Residue replacements in a minibinder against a cryptophyte calponin-homology domain protein

Target, a calponin-homology (CH) domain-containing protein from Cryptophyceae: MKSGESAEAAAGRTISPGAYEGQYTGSDEEVARAWISEVTGEKLEGPLQECLKSGVVLCKLVNRIKSNSILRINTGPMPFPQRENVNAFCEAARSMGVPDKDNFTTADLFDNRNFKQVLVCIFSFGRQCYFAPGWNGPCLGRPEMAKLGPSRSFGRNDSK

Starting minibinder of 82 residues: PSDSDFSPEDRELLRRTARRILTDPELRAIFDAALQRPPEQRRNLINFILAEEAGENIYDHIPDLDLAAARLRELVAEEAAQ

The predicted pose of the binder on its target:
């Protein structure tokens, strides 16, 4: 309840507009950067699109959540192998539950055509991590209610 | 688990969270689902519930989520009984 909250009669309200995305706060890019960096251990400096462009970090992210999901990560500088990394991430995200509407194309990231869609996918992927077996590290966003289980019935009280 | 397993601040968070689970249908559904899942799928849901309650009052820092889940189950049962 909010009835015991101290008076904010002074300047503006004490209520922060920043909703938590799990344990991360900030702009979408700042939140995604912090989460990916924590999960992968990678230091992500500068524009996030540049950090993710080769697909290497994104493939590592998937493999930390579910090991052996992407068996080959192309670490060289050539565009075609890097686009293969990005495509491998998109396919892995789909297999882990990211709906097609939240996924992105290689051009969205690699050609910087629509980086906002890349962030949509990262957040959607972060929500799927709540349901990844064996992952005990941080997730992103809120668990989707539809994924809580087909045997659940809202309104039924099993805990008693 | 006993209250001695948690700091005073974390004990208060657990009690507030238990009360909210009883009154917030979304958090109740997530909590019920977490209890029916194996441990490797449960911890992240428990962390979300605690962080959601703490977010209006700042933080989540409980190190043993299996213990926290067990304590929450006890507290929810206590609150529901009265």
């Amino acid at each position: 309840m909010k009835s015991g909250e101290s008076a904010e009669a002074a300047a503006g309200r004490t209520i922060s507009p920043g909703a938590y995305e799990g344990q991360y706060t900030g702009s979408d890019e700042e939140v995604a950067r912090a989460w990916i960096s924590e999960v992968t251990g990678e230091k992500l400096e500068g524009p996030l699109q540049e950090c993710l462009k080769s697909g290497v970090v994104l493939c590592k992210l998937v493999n930390r959540i579910k090991s052996n999901s992407i068996l080959r990560i192309n670490t060289g500088p050539m565009p075609f192998p890097q686009r293969e990394n990005v495509n491998a991430f998109c396919e892995a995200a789909r297999s882990m539950g990211v709906p097609d509407k939240d996924n992105f194309t290689t051009a969205d990231l690699f050609d910087n055509r629509n980086f906002k869609q890349v962030l949509v996918c990262i957040f959607s992927f972060g929500r799927q991590c709540y349901f990844a077996p064996g992952w005990n590290g941080p997730c992103l966003g809120r668990p989707e209610m539809a994924k809580l289980g087909p045997s659940r019935s809202f309104g039924r009280n099993d805990s008693k | 688990p006993s209250d001695s397993d948690f700091s005073p601040e974390d004990r208060e968070l657990l009690r507030r969270t238990a009360r909210r689970i009883l009154t917030d249908p979304e958090l109740r559904a997530i909590f019920d689902a977490a209890l029916q899942r194996p441990p490797e799928q449960r911890r992240n849901l428990i962390n979300f519930i605690l962080a959601e309650e703490a977010g209006e009052n700042i933080y989540d820092h409980i190190p043993d989520l299996d213990l926290a889940a067990a304590r929450l189950r006890e507290l929810v049962a206590e609150e529901a009984a009265q």

The site ran from target Tyr130 to Leu148, across helices and a connecting loop. On binder helix 2, Glu26 formed a salt bridge with target Arg142 and lay against Met145, while binder Ile30 and Ala33 covered target Leu148. On binder helix 3, Arg43 met target Asn136, Asn44 hydrogen-bonded to the backbone of target Trp135, Leu45 and Phe48 rested on target Tyr130 and Pro143, and Glu52 also paired with target Arg142.

All structures and outcomes here were predicted rather than measured, and real binding may differ. Each trial modified the parent sequence, meaning the best design up to that point.

In trial 1, A33F with E52Q was computed to be strongly unfavorable. Binder Ala33 had touched target Leu148, and Glu52 had paired with target Arg142. The variant could not be placed reliably, so the effects of added bulk and lost charge could not be separated.

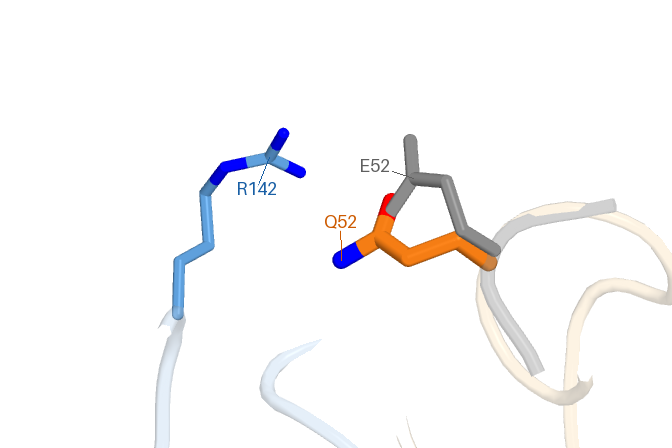
E52Q near target Arg142, with the old side chain gray, the new one orange and target residues blue. Dashes in these pictures mark polar contacts in a single prediction; a bond that most other predictions lack is treated as absent in the text.

Trial 2 combined A29R and E56Q and ranked higher, becoming the parent sequence. On binder helix 2, Ala29 had scarcely reached the target, whereas Arg29 hydrogen-bonded to the backbone of target Met145 and Gly149 and lay along Met145 and Ser151. Binder Gln56, in a loop, only grazed target Tyr20, where glutamate had made no lasting contact. Arginine's long reach and hydrogen-bond donors suit exposed backbone carbonyls, although neither replacement was tested alone.

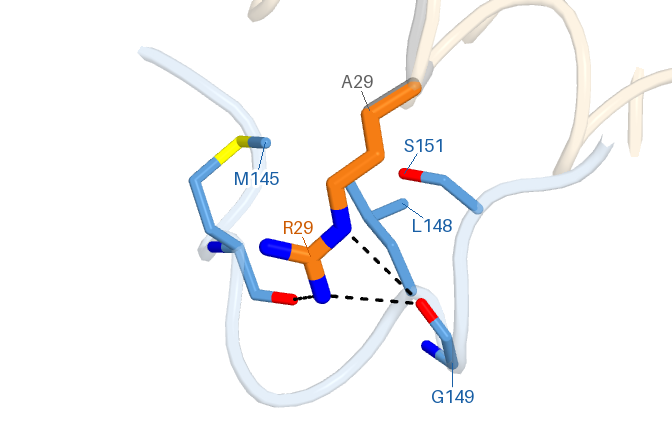
A29R beside target Met145, Gly149 and Ser151.

In trial 3, N57Q was predicted to be highly deleterious. Binder Asn57, a loop residue, had only brushed target Tyr20 and Gln23, yet lengthening it by one methylene left no dependable model of the complex. The contacts did not explain this result.

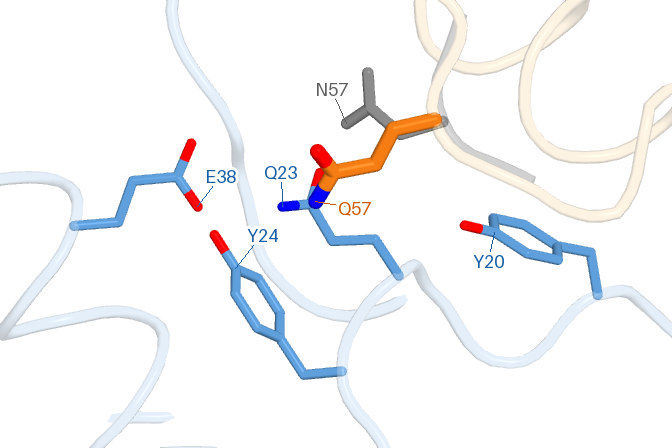
N57Q near target Tyr20 and Gln23.

Trial 4, R29E with R37Q, ranked much lower. Binder Glu29 still touched target Met145 but made no backbone hydrogen bonds, which a carboxylate cannot donate. Binder Arg37 had contacted target Phe131 and the backbone of Lys147, whereas Gln37 met only target Leu148. The binder moved, and new contacts from its Glu40 and Gln41 apparently did not compensate.

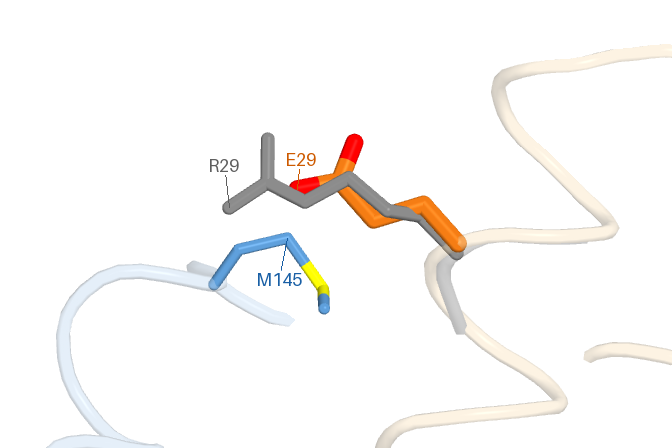
R29E beside target Met145.

In trial 5, R29F and Y59T made the modelled interaction much weaker. Phenylalanine could not supply the hydrogen bonds of binder Arg29, and threonine lacked the reach of binder Tyr59, which had bonded to the backbone of target Asn136 and Gly137. Either loss might explain why no credible binding arrangement emerged.

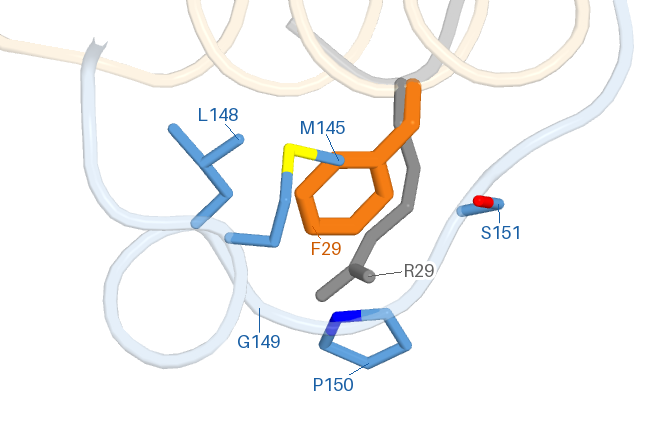
R29F near target Met145, Gly149 and Ser151.

Trial 6 introduced R43Q, which was computed to be very unfavorable. Binder Arg43 had made only glancing contact with target Asn136 in the parent sequence, but with glutamine the binder's position became uncertain. So slight a contact offered no clear explanation.

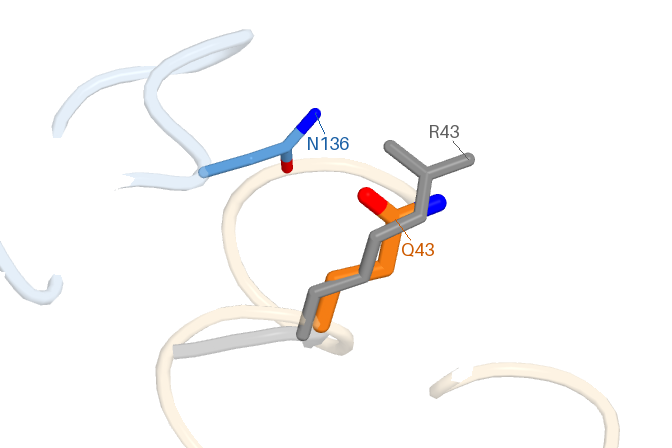
R43Q beside target Asn136.

In trial 7, R29E with I30E ranked lower. Binder Glu29 exchanged arginine's backbone hydrogen bonds for contact with target Ala146. Binder Glu30 kept isoleucine's contact with target Met145 and gained a salt bridge to Arg142, but the binder shifted and its Glu26 lost both of those partners. The new ion pair therefore seemed merely to displace an existing one.

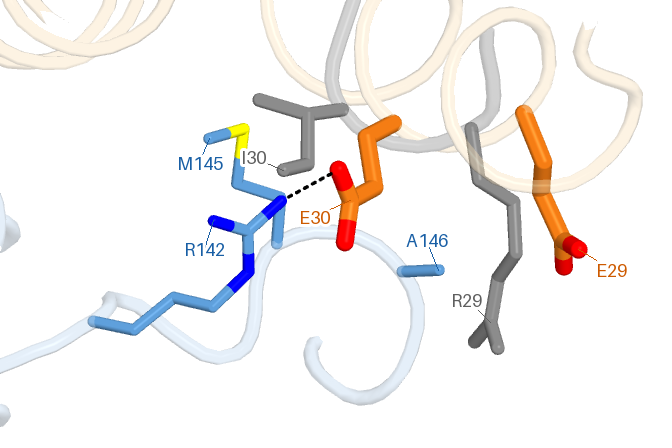
R29E and I30E with target Arg142, Met145 and Ala146.

The E26L replacement of trial 8 was predicted to be severely deleterious. Binder Glu26 had paired with target Arg142 and leaned on Met145, and the leucine variant had no well-defined placement. Leucine offers nonpolar surface but no charge, which suggested that the salt bridge mattered.

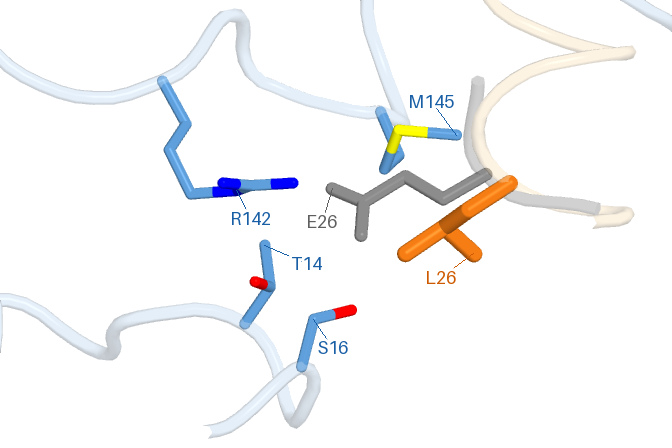
E26L near target Arg142 and Met145.

In trial 9, A33F with R37Q made the modelled interaction stronger, and both were carried forward. Binder Ala33 had reached only target Leu148, whereas Phe33 spanned target Phe131 and Leu148, a nonpolar patch well suited to an aromatic ring. Binder Gln37 gave up arginine's contacts with target Phe131 and Lys147. As the binder resettled, its Gln41 met target Phe131, and its Glu52 bonded to the backbone of target Glu21, close to that residue's negative charge.

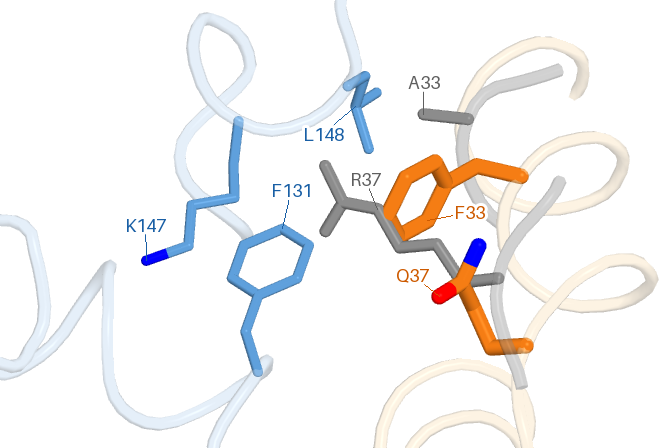
A33F and R37Q with target Phe131, Lys147 and Leu148.

Trial 10 paired N47P with F48V and ranked far lower. Binder Asn47 had bonded to the backbone of target Ala19, and Phe48 had nestled among target Tyr20, Tyr130, Arg142 and Pro143. No reliable complex was obtained. Proline may have distorted helix 3, and valine was probably too small to fill the ring's space.

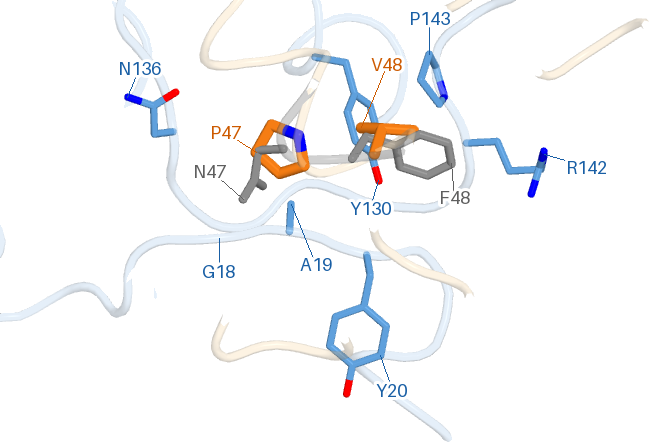
N47P and F48V near target Ala19, Tyr20, Tyr130 and Pro143.

In trial 11, R29T was computed to be markedly unfavorable. Binder Arg29 had stretched along target Met145, Leu148 and Ser151 and bonded to the Gly149 backbone. Threonine only skimmed target Met145 and Gly149, and the binder changed position. This single replacement supported the inference that position 29 needed length as well as a hydrogen-bond donor.

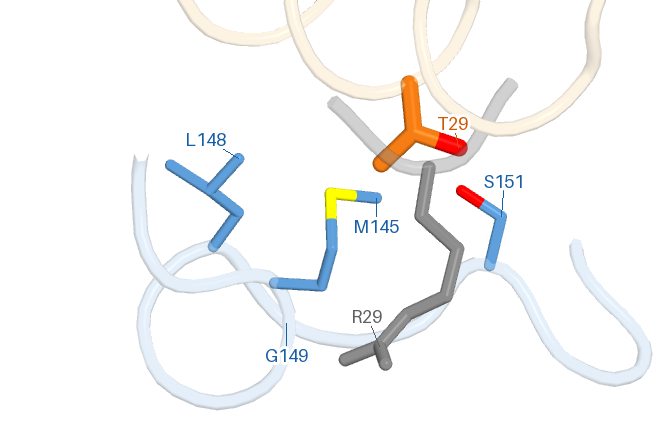
R29T beside target Met145, Leu148, Gly149 and Ser151.

With F33A in trial 12, the modelled interaction became far weaker. Alanine retained contact with target Leu148 but lost Phe131, and the binder shifted, drawing its Arg29 off target Leu148. Because binder Gln37 remained, this reversion isolated the ring's contribution and pointed to Phe33 as the source of the gain in trial 9.

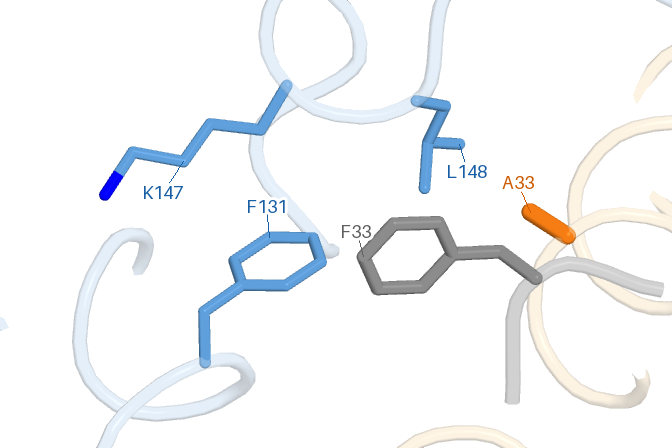
F33A beside target Phe131 and Leu148.

In trial 13, Q41V was predicted to be beneficial and entered the parent sequence. Near the start of binder helix 3, Gln41 had touched target Phe131, and valine touched both Phe131 and Pro133. A compact nonpolar side chain probably matched these rings better than an amide did, even though binder Leu45 lost contact with target Tyr130.

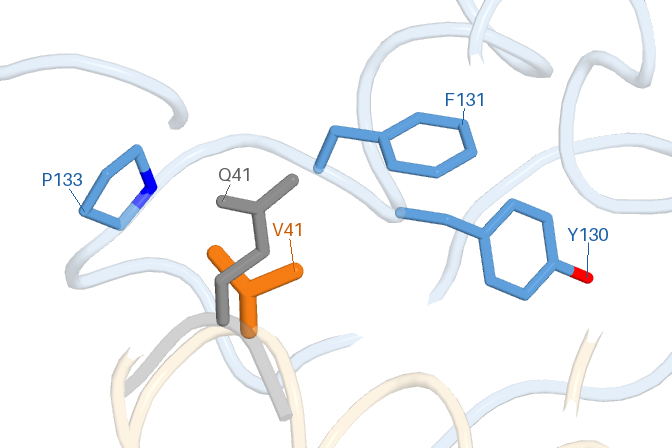
Q41V with target Tyr130, Phe131 and Pro133.

Trial 14, E40T with F48L, ranked much lower. Binder Glu40 had rested on target Pro133, and Phe48 had bridged target Tyr20, Tyr130, Arg142 and Pro143. The variant could not be positioned with confidence. As in trial 10, the result was consistent with a need for the ring at position 48, but a second replacement again prevented firm attribution.

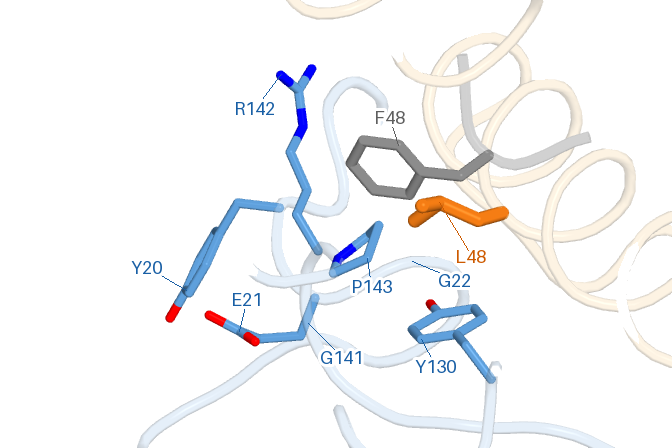
F48L among target Tyr20, Tyr130, Arg142 and Pro143.

In trial 15, E52Q was computed to be favorable and was retained. Binder Glu52 had paired with target Arg142 while sitting near the like charge of target Glu21. Glutamine gave up the salt bridge, kept the backbone hydrogen bond to target Glu21, and settled against Tyr20 and Glu21. Relief of repulsion plausibly outweighed the lost ion pair. Binder Phe33 and Gln52 had fared badly together in trial 1, so their value apparently depended on the intervening replacements.

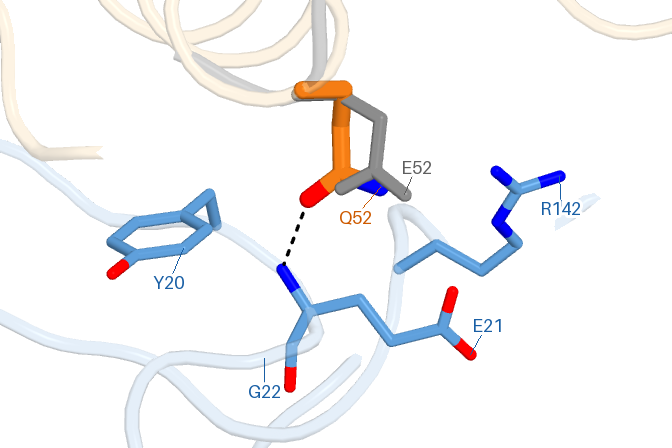
E52Q with target Tyr20, Glu21 and Arg142.

Trial 16 combined F33Y and Q56W and was predicted to be strongly deleterious. Binder Tyr33 kept the contacts with target Phe131 and Leu148, while Trp56 reached target Arg13 and Ile15 instead of grazing Tyr20. The binder shifted, its Gln52 lost the hydrogen bond to target Glu21, and its Tyr59 left target Pro17 for Asn136. Either a hydroxyl on the nonpolar patch or the bulky indole could have been responsible.

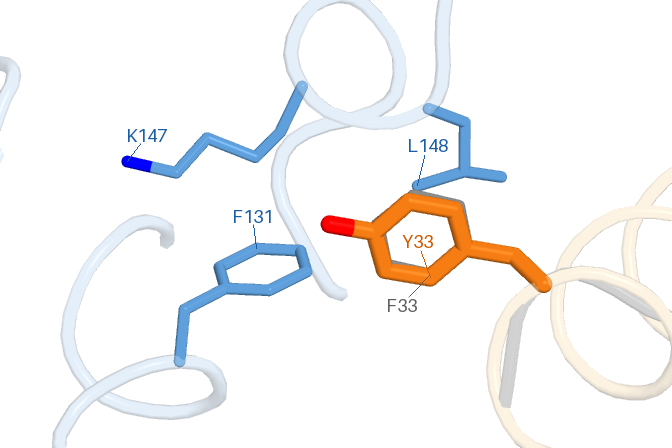
F33Y beside target Phe131 and Leu148.

The best design came from trial 15. It carried A29R, A33F, R37Q, Q41V, E52Q and E56Q, ranked far higher than the start, and had a confidently predicted interface.

Final sequence: PSDSDFSPEDRELLRRTARRILTDPELRRIFDFALQQPPEVRRNLINFILAQEAGQNIYDHIPDLDLAAARLRELVAEEAAQ

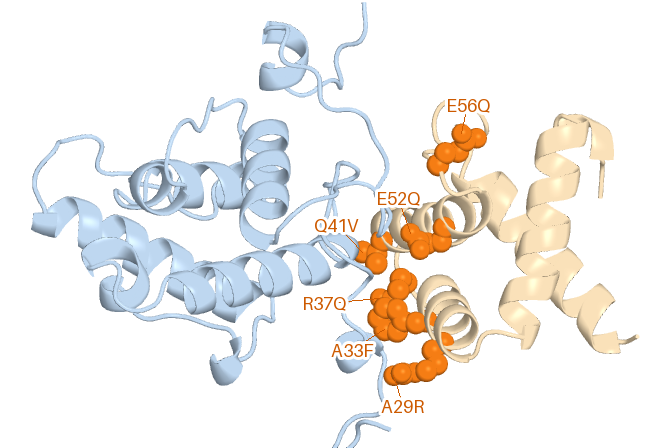
The final complex, with the target pale blue, the binder pale orange and side chains that differ from the start as orange spheres.

Overall, the predictions favored a binder that covered the target's nonpolar patches and hydrogen-bonded to its exposed backbone. On binder helix 2, this meant an acidic residue at 26 for target Arg142, arginine at 29 for the backbone around target Met145, a nonpolar residue at 30, and phenylalanine at 33 across target Phe131 and Leu148. On helix 3, it meant a compact hydrophobic residue at 41 for target Phe131 and Pro133, probably an aromatic ring at 48, and a neutral amide at 52 beside target Glu21. Binder Asn44, Asn47 and Asn57 supplied further hydrogen bonds to the target backbone. The predictions disfavored removing the charge at binder position 26, shortening 29 or making it acidic, shrinking the ring at 33 and probably at 48, and replacing Arg43 or Asn57 with glutamine, however marginal their contacts had appeared.